The target is a DUF86 domain-containing protein from bacteria, and the binder is a nanobody of 126 residues. All structures and binding outcomes here come from computation; none has been measured.

Target sequence: MSSKPRKWKFRLRHVLEAIDRIEAYTSGLTVDQMAADRQRLDAVVWNLTVIGEAVRHIPDTVVSSYPEVPWSQMRGIRNRIVHEYDRLDTDIIWNVVQNELPPLIPVLQRILLEAAE

Starting binder sequence: EVQLLESGGGLVQAGDSLRLSCAASGRTSSIYLMGWFRQAPGKEREFVAAISSFSGSTYYADSVKGRFTISRDNAKNTVYLQMNSLKPEDTAIYYCAASDKFLPPQPMRESDVDYWGQGTQVTVSS

The predicted pose of the binder on its target:
Amino acid sequence: MSSKPRKWKFRLRHVLEAIDRIEAYTSGLTVDQMAADRQRLDAVVWNLTVIGEAVRHIPDTVVSSYPEVPWSQMRGIRNRIVHEYDRLDTDIIWNVVQNELPPLIPVLQRILLEAAE
Amino acid sequence: EVQLLESGGGLVQAGDSLRLSCAASGRTSSIYLMGWFRQAPGKEREFVAAISSFSGSTYYADSVKGRFTISRDNAKNTVYLQMNSLKPEDTAIYYCAASDKFLPPQPMRESDVDYWGQGTQVTVSS
């Protein structure tokens, strides 16, 4: 009989995996190269959606314990990047990918370790 | 409806340090970037530094890298600018700036700023 899963830890792993995929999809590119590749942009945006959905399932007790993580901003991240009429802002996406997602990795990894369950 | 209040400006000599503070109040949960611009007499306002409320990432103008450090106290909704090795060229009115746009491109432009403080004077004498 398996132990009860710690569903919220799997959700954090999903966030980390989505960040890793975004980095892999954009590594070695310029912003212009990313902007010219609609299929790649769609894949990046999809993984931003994965991040937002995964965070929706994090328990309030975890959210309260780690206020340094921008939980509500992560929950809505995809919708905040899409402009009116479903236009993508590639400069904002580039800044998010290059500068704003990577610093979250060690913080989220620490949460997984401290929760040890 | 965010209000920004700067403090910490003053008159110092070249080589001195100074720390500016900017306290935000109101609907601060919508703010994604806070930072500083400065305007020297007769010049356009220019970006100095910013810090992301999303990741804590910091951004600096080339002219201040290595001398200025931006930091944030999330509990107080306050941003600090530690200015070391001040030069007469740093003389300006320093404005706290905040953006509720999600993570605008860097360096942040004046057009990306949604809320401005009133400014605090920093004067560096030779």

The starting design sits on a mostly helical face of the target, which offers a greasy patch (M74, I77, L104) bordered by polar and charged residues (Q73, R80, N99, E100). From CDR2, the binder's F54 fills the patch, packing on the target's P70, Q73, M74, I77, E100, L101 and L104. Beside it, S52 and S55 hydrogen-bond to the target's E100, and S57 to the backbone of N99. From CDR1, Y32 lies against the target's Q73 and R80. From CDR3, F102 packs on the target's I77, R80, I81, I92 and V96, and P105 on D91. Each variant below is compared with the template, the best design so far.

## Variant 1: F102L

Binding to the target under F102L is predicted to be impaired, so the template stays unchanged. In CDR3, F102 packs on five target residues: I77, R80, I81, I92 and V96. L102 keeps only I77 and V96. The smaller side chain, without an aromatic ring, probably covers too little of this surface.

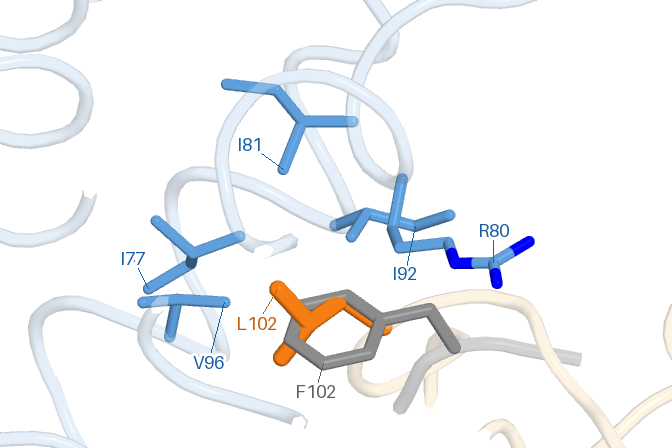
Close-up of F102L, with the old side chain in gray, the new one in orange and the target's I77, R80, I81, I92 and V96 in blue. Dashes in these pictures mark polar contacts in a single prediction; only those that persist from model to model count as bonds in the text.

## Variant 2: F54W

Introduce F54W and what you get is a large predicted decline in binding; the template is kept. F54 is the CDR2 residue that fills the greasy patch around the target's M74, I77 and L104. The model cannot place W54 reliably, so its new contacts are unknown. Tryptophan's greater bulk may be too much for a site that phenylalanine already fills.

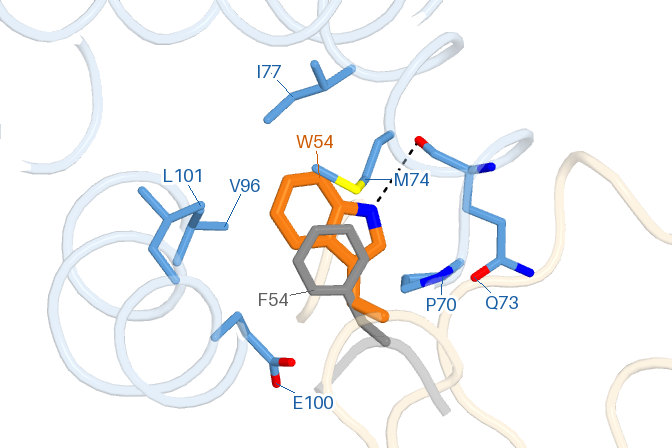
Close-up of F54W beside the target's P70, Q73, M74, I77, V96, E100 and L101.

## Variant 3: Y32D and S55R

The modelled interface for Y32D with S55R is likely far worse than that of the template, which stands. In the template, Y32 packs on the target's Q73 and R80, while S55 hydrogen-bonds to E100 through both backbone and side chain and touches P103. Neither new residue has a dependable position. Aspartate lacks the tyrosine's broad ring, and arginine is far bulkier than serine, so either change could do harm; the pair does not show which matters more.

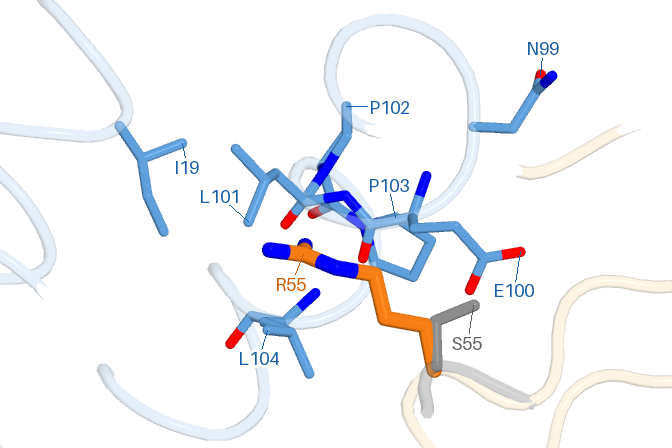
Close-up of S55R, laid onto the earlier design's pose, near the target's E100, P103 and L104.

## Variant 4: S52E and L103A

Binding to the target under S52E with L103A is predicted to be severely impaired, and the template does not change. S52, in CDR2, hydrogen-bonds to the target's E100; L103, in CDR3, makes only slight contact with N95 and E100. The new pose is too uncertain to read. A plausible reason is charge, since glutamate at 52 would face the target's own glutamate, but the share owed to L103A is unknown.

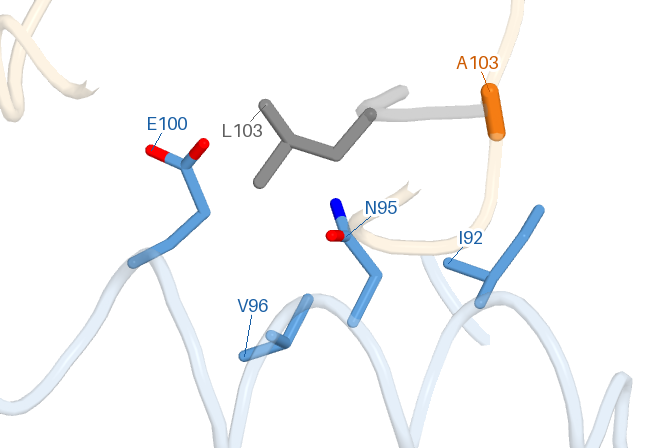
Close-up of L103A, laid onto the earlier design's pose, near the target's I92, N95, V96 and E100.

## Variant 5: F54I and L103A

Introduce F54I with L103A and what you get is a large predicted decline in binding, so the template is retained. F54 still packs across the target's greasy patch in the template, and L103 still grazes N95 and E100. Neither replacement is placed with confidence. Isoleucine is greasy but smaller than phenylalanine and has no ring, which may leave the patch poorly filled. Alanine also trims L103, so the loss cannot be assigned to one change.

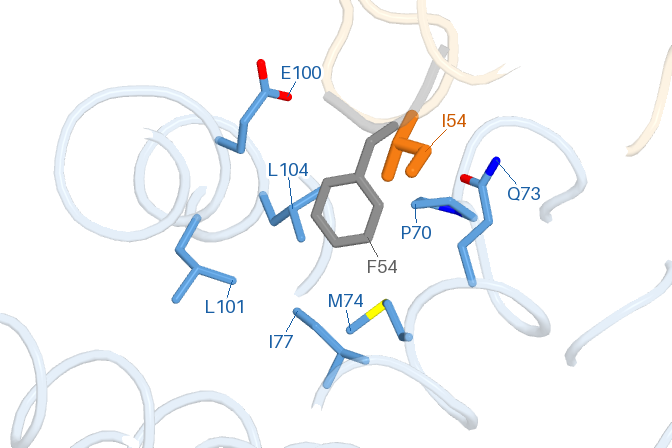
Close-up of F54I, laid onto the earlier design's pose, with the target's P70, Q73, M74, I77, E100, L101 and L104.

## Variant 6: Y59H and L103R

The modelled interface for Y59H with L103R is likely worse than that of the template, which remains in place. Y59, in CDR2, lightly touches the target's N95 and N99, and L103 lightly touches N95 and E100. Neither histidine nor arginine settles into a trustworthy pose. Since both original contacts are small, they do not explain the decline, and the two changes cannot be separated.

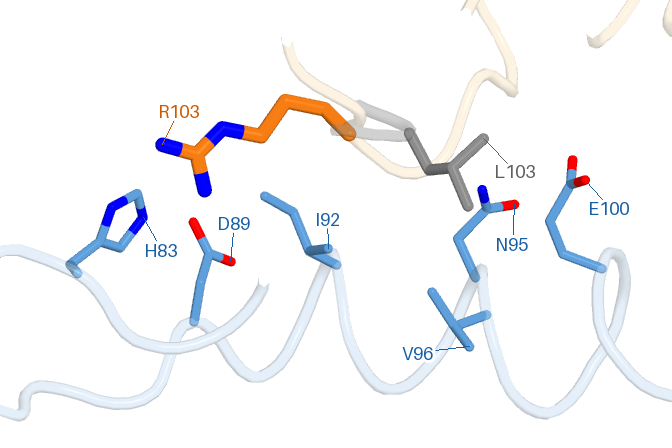
Close-up of L103R, laid onto the earlier design's pose, near the target's H83, D89, I92, N95, V96 and E100.

## Variant 7: Q106Y

Binding to the target under Q106Y is predicted to be impaired, and the template carries on as before. Q106 lies in CDR3 and has no lasting contact with the target, so there is no direct interaction to lose. Y106 has no reliable position either. The contacts leave this result unexplained.

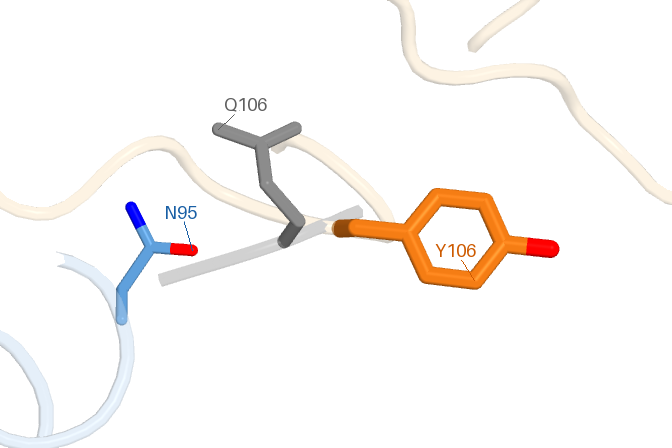
Close-up of Q106Y, laid onto the earlier design's pose, with the target's N95.

## Variant 8: F54L and S57N

Introduce F54L with S57N and what you get is a predicted improvement in binding; both changes enter the template. L54 still packs on the target's P70, Q73, M74, I77 and L104, though it gives up E100 and L101. N57 keeps the hydrogen bond to the backbone of N99 that S57 makes. The binder's S53 also comes to pack on the target's Q73. Leucine may fit the patch well because it is greasy yet more compact than phenylalanine, but S57N could contribute too.

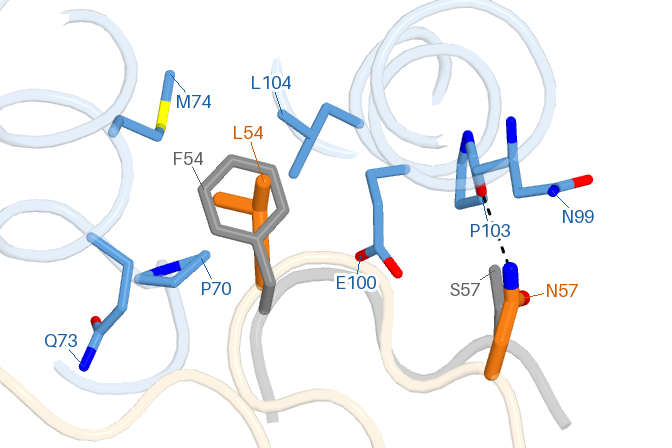
Close-up of F54L and S57N, with the target's P70, Q73, M74, N99, E100, P103 and L104.

## Variant 9: P104G

The modelled interface for P104G is likely better than that of the template, so G104 is carried forward. P104, in CDR3, has no lasting contact with the target, and G104 only brushes N95. So small a contact hardly accounts for the gain. Glycine is more flexible than proline, which may let the CDR3 loop settle differently.

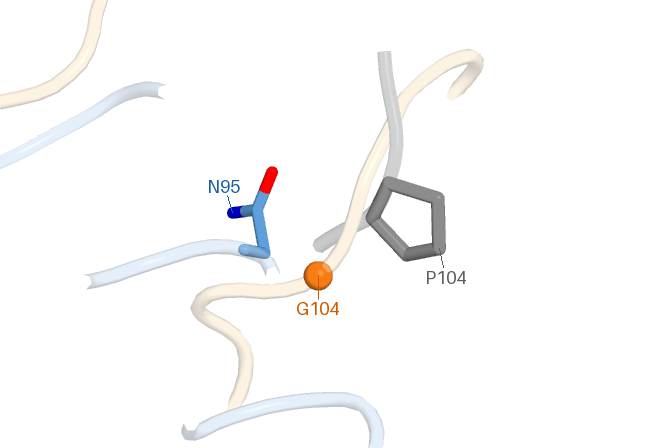
Close-up of P104G beside the target's N95.

## Variant 10: S29W and L54E

Binding to the target under S29W with L54E is predicted to be severely impaired; the template keeps S29 and L54. S29, in CDR1, lightly touches the target's S72 and Q73, while L54 packs on P70, Q73, M74, I77, E100 and L104. The model gives no dependable pose for either new side chain. A charged glutamate is a poor match for a greasy patch with the target's E100 at its edge, though S29W may also contribute.

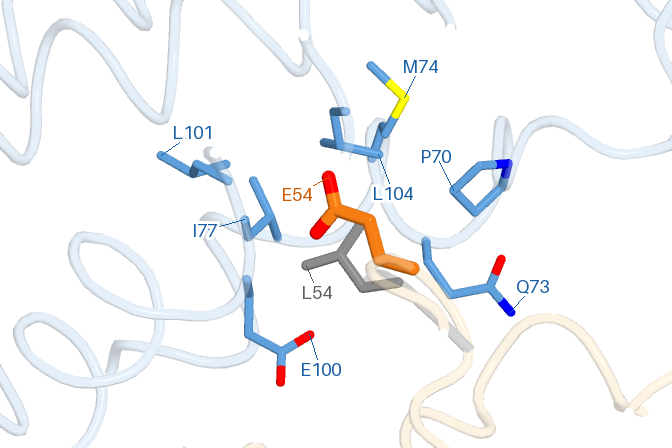
Close-up of L54E, laid onto the earlier design's pose, with the target's P70, Q73, M74, I77, E100, L101 and L104.

## Variant 11: S53E and F102L

Introduce S53E with F102L and what you get is a predicted improvement in binding, and both changes join the template. E53, in CDR2, packs on the target's Q73, as S53 does. At 102 the setting differs from that of the first variant: in the current template, F102 has no lasting target contact, whereas L102 packs on R80 and E100. The smaller leucine may suit this rearranged loop better, but the pair does not reveal how much each change adds.

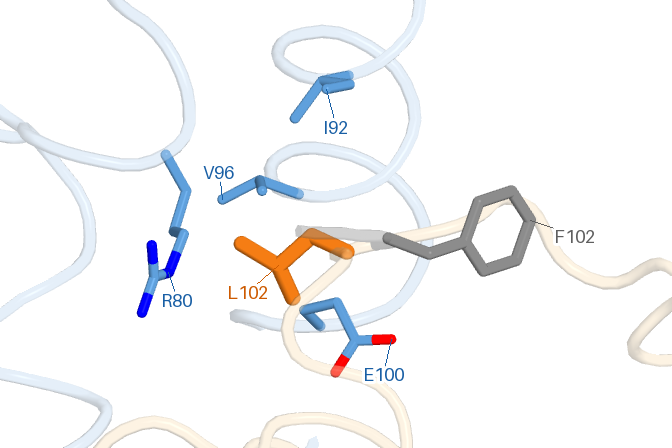
Close-up of F102L near the target's R80, I92, V96 and E100.

## Variant 12: S52A and G104N

The modelled interface for S52A with G104N is likely about equal to that of the template, which is left as it is. A52 loses the hydrogen bond from S52 to the target's E100 and merely grazes that residue. N104 lightly touches N95 and N99, where G104 reaches only N95. Elsewhere, L54 adds packing on the target's L104, and L102 gains V96 and a backbone hydrogen bond to N95. These gains may offset the lost hydrogen bond.

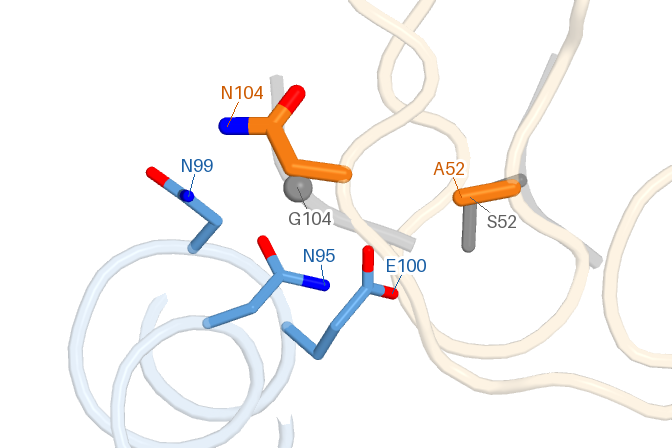
Close-up of S52A and G104N, with the target's N95, N99 and E100.

## Variant 13: Y32H

Binding to the target under Y32H is predicted to be severely impaired, so Y32 stays in the template. In the current pose, Y32 hydrogen-bonds to the backbone of the target's Q73 and G76 and packs on Q73 and R80. H32 keeps the packing and gains a hydrogen bond to R80, but loses both backbone bonds. The binder's N74 also loses its hydrogen bond to the backbone of E68. The smaller histidine probably cannot replace all that tyrosine does here.

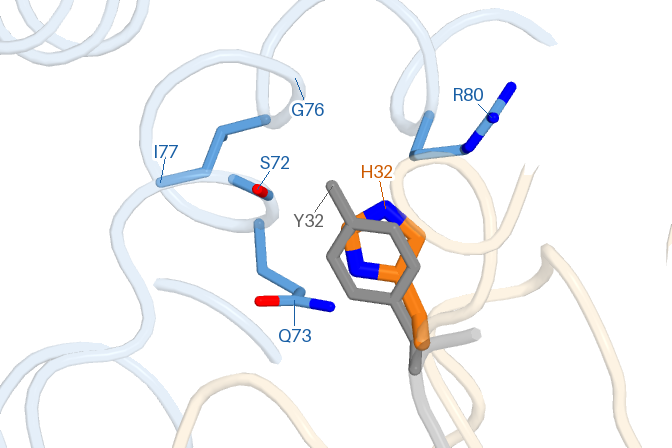
Close-up of Y32H with the target's S72, Q73, G76, I77 and R80.

## Variant 14: S29H

Introduce S29H and what you get is no clear predicted shift in binding; the template keeps S29. Both serine and histidine touch the target's S72 and Q73 only lightly. The matching contacts fit the matching outcome, and this edge of CDR1 seems to tolerate a change in size and polarity.

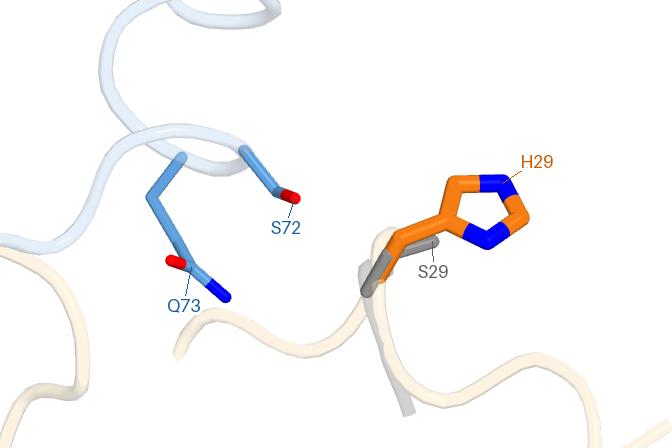
Close-up of S29H beside the target's S72 and Q73.

## Variant 15: L54V

The modelled interface for L54V is likely far worse than that of the template, which keeps L54. The leucine packs on the target's P70, Q73, M74, I77 and E100. V54 has no reliable pose. Valine is just as greasy in character but smaller, so it probably fills the patch less completely.

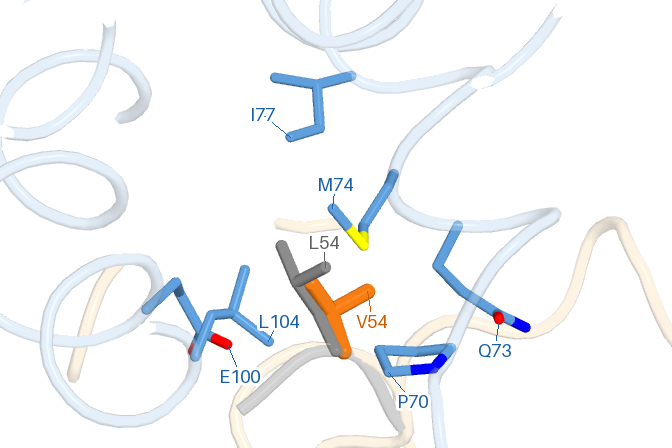
Close-up of L54V, laid onto the earlier design's pose, with the target's P70, Q73, M74, I77, E100 and L104.

## The final design and what the target wants

The best design overall is the template carrying F54L, S57N, P104G, S53E and F102L, with predicted binding far better than that of the starting design.

Final binder sequence: EVQLLESGGGLVQAGDSLRLSCAASGRTSSIYLMGWFRQAPGKEREFVAAISELSGNTYYADSVKGRFTISRDNAKNTVYLQMNSLKPEDTAIYYCAASDKLLGPQPMRESDVDYWGQGTQVTVSS

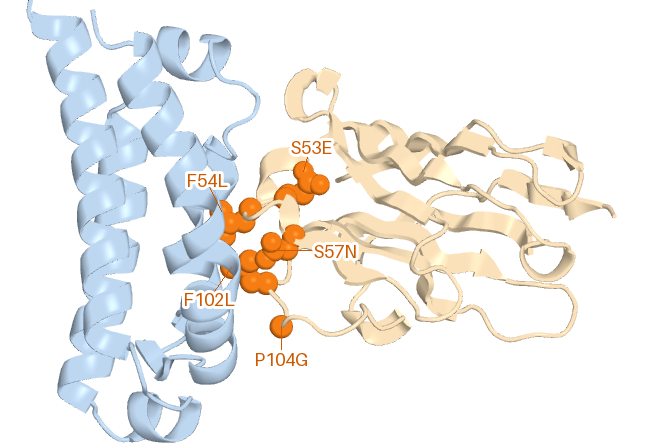
The whole final complex, with the target in pale blue, the binder in pale orange and the side chains that differ from the start as orange spheres.

The predictions favor a mid-sized, greasy side chain at position 54, facing the target's P70, M74 and I77. Leucine is the best residue seen there, although it arrives with S57N. Tryptophan and valine each fare far worse alone; isoleucine and glutamate do too, but in pairs.

Position 32 favors tyrosine, which combines packing on the target's Q73 and R80 with hydrogen bonds to the backbone of Q73 and G76. Histidine alone is a poor substitute.

Around the target's E100, small polar residues suit the site. S55 hydrogen-bonds to it in the final pose, and so does S52, though S52A costs nothing clear when paired with G104N. Glutamate at 52 and arginine at 55 are best avoided, with the caution that each is tested only alongside another change. At 57, serine and asparagine both reach the backbone of N99.

In CDR3, context matters. Leucine at 102 is worse in the starting design but belongs to a better pair later, so a residue rejected once may merit another try after the loop changes. Glycine at 104 is favored over proline, while tyrosine at 106 is not favored. L103 makes a backbone hydrogen bond to the target's N95 in the final pose; its replacements appear only in losing pairs, so its own importance remains open.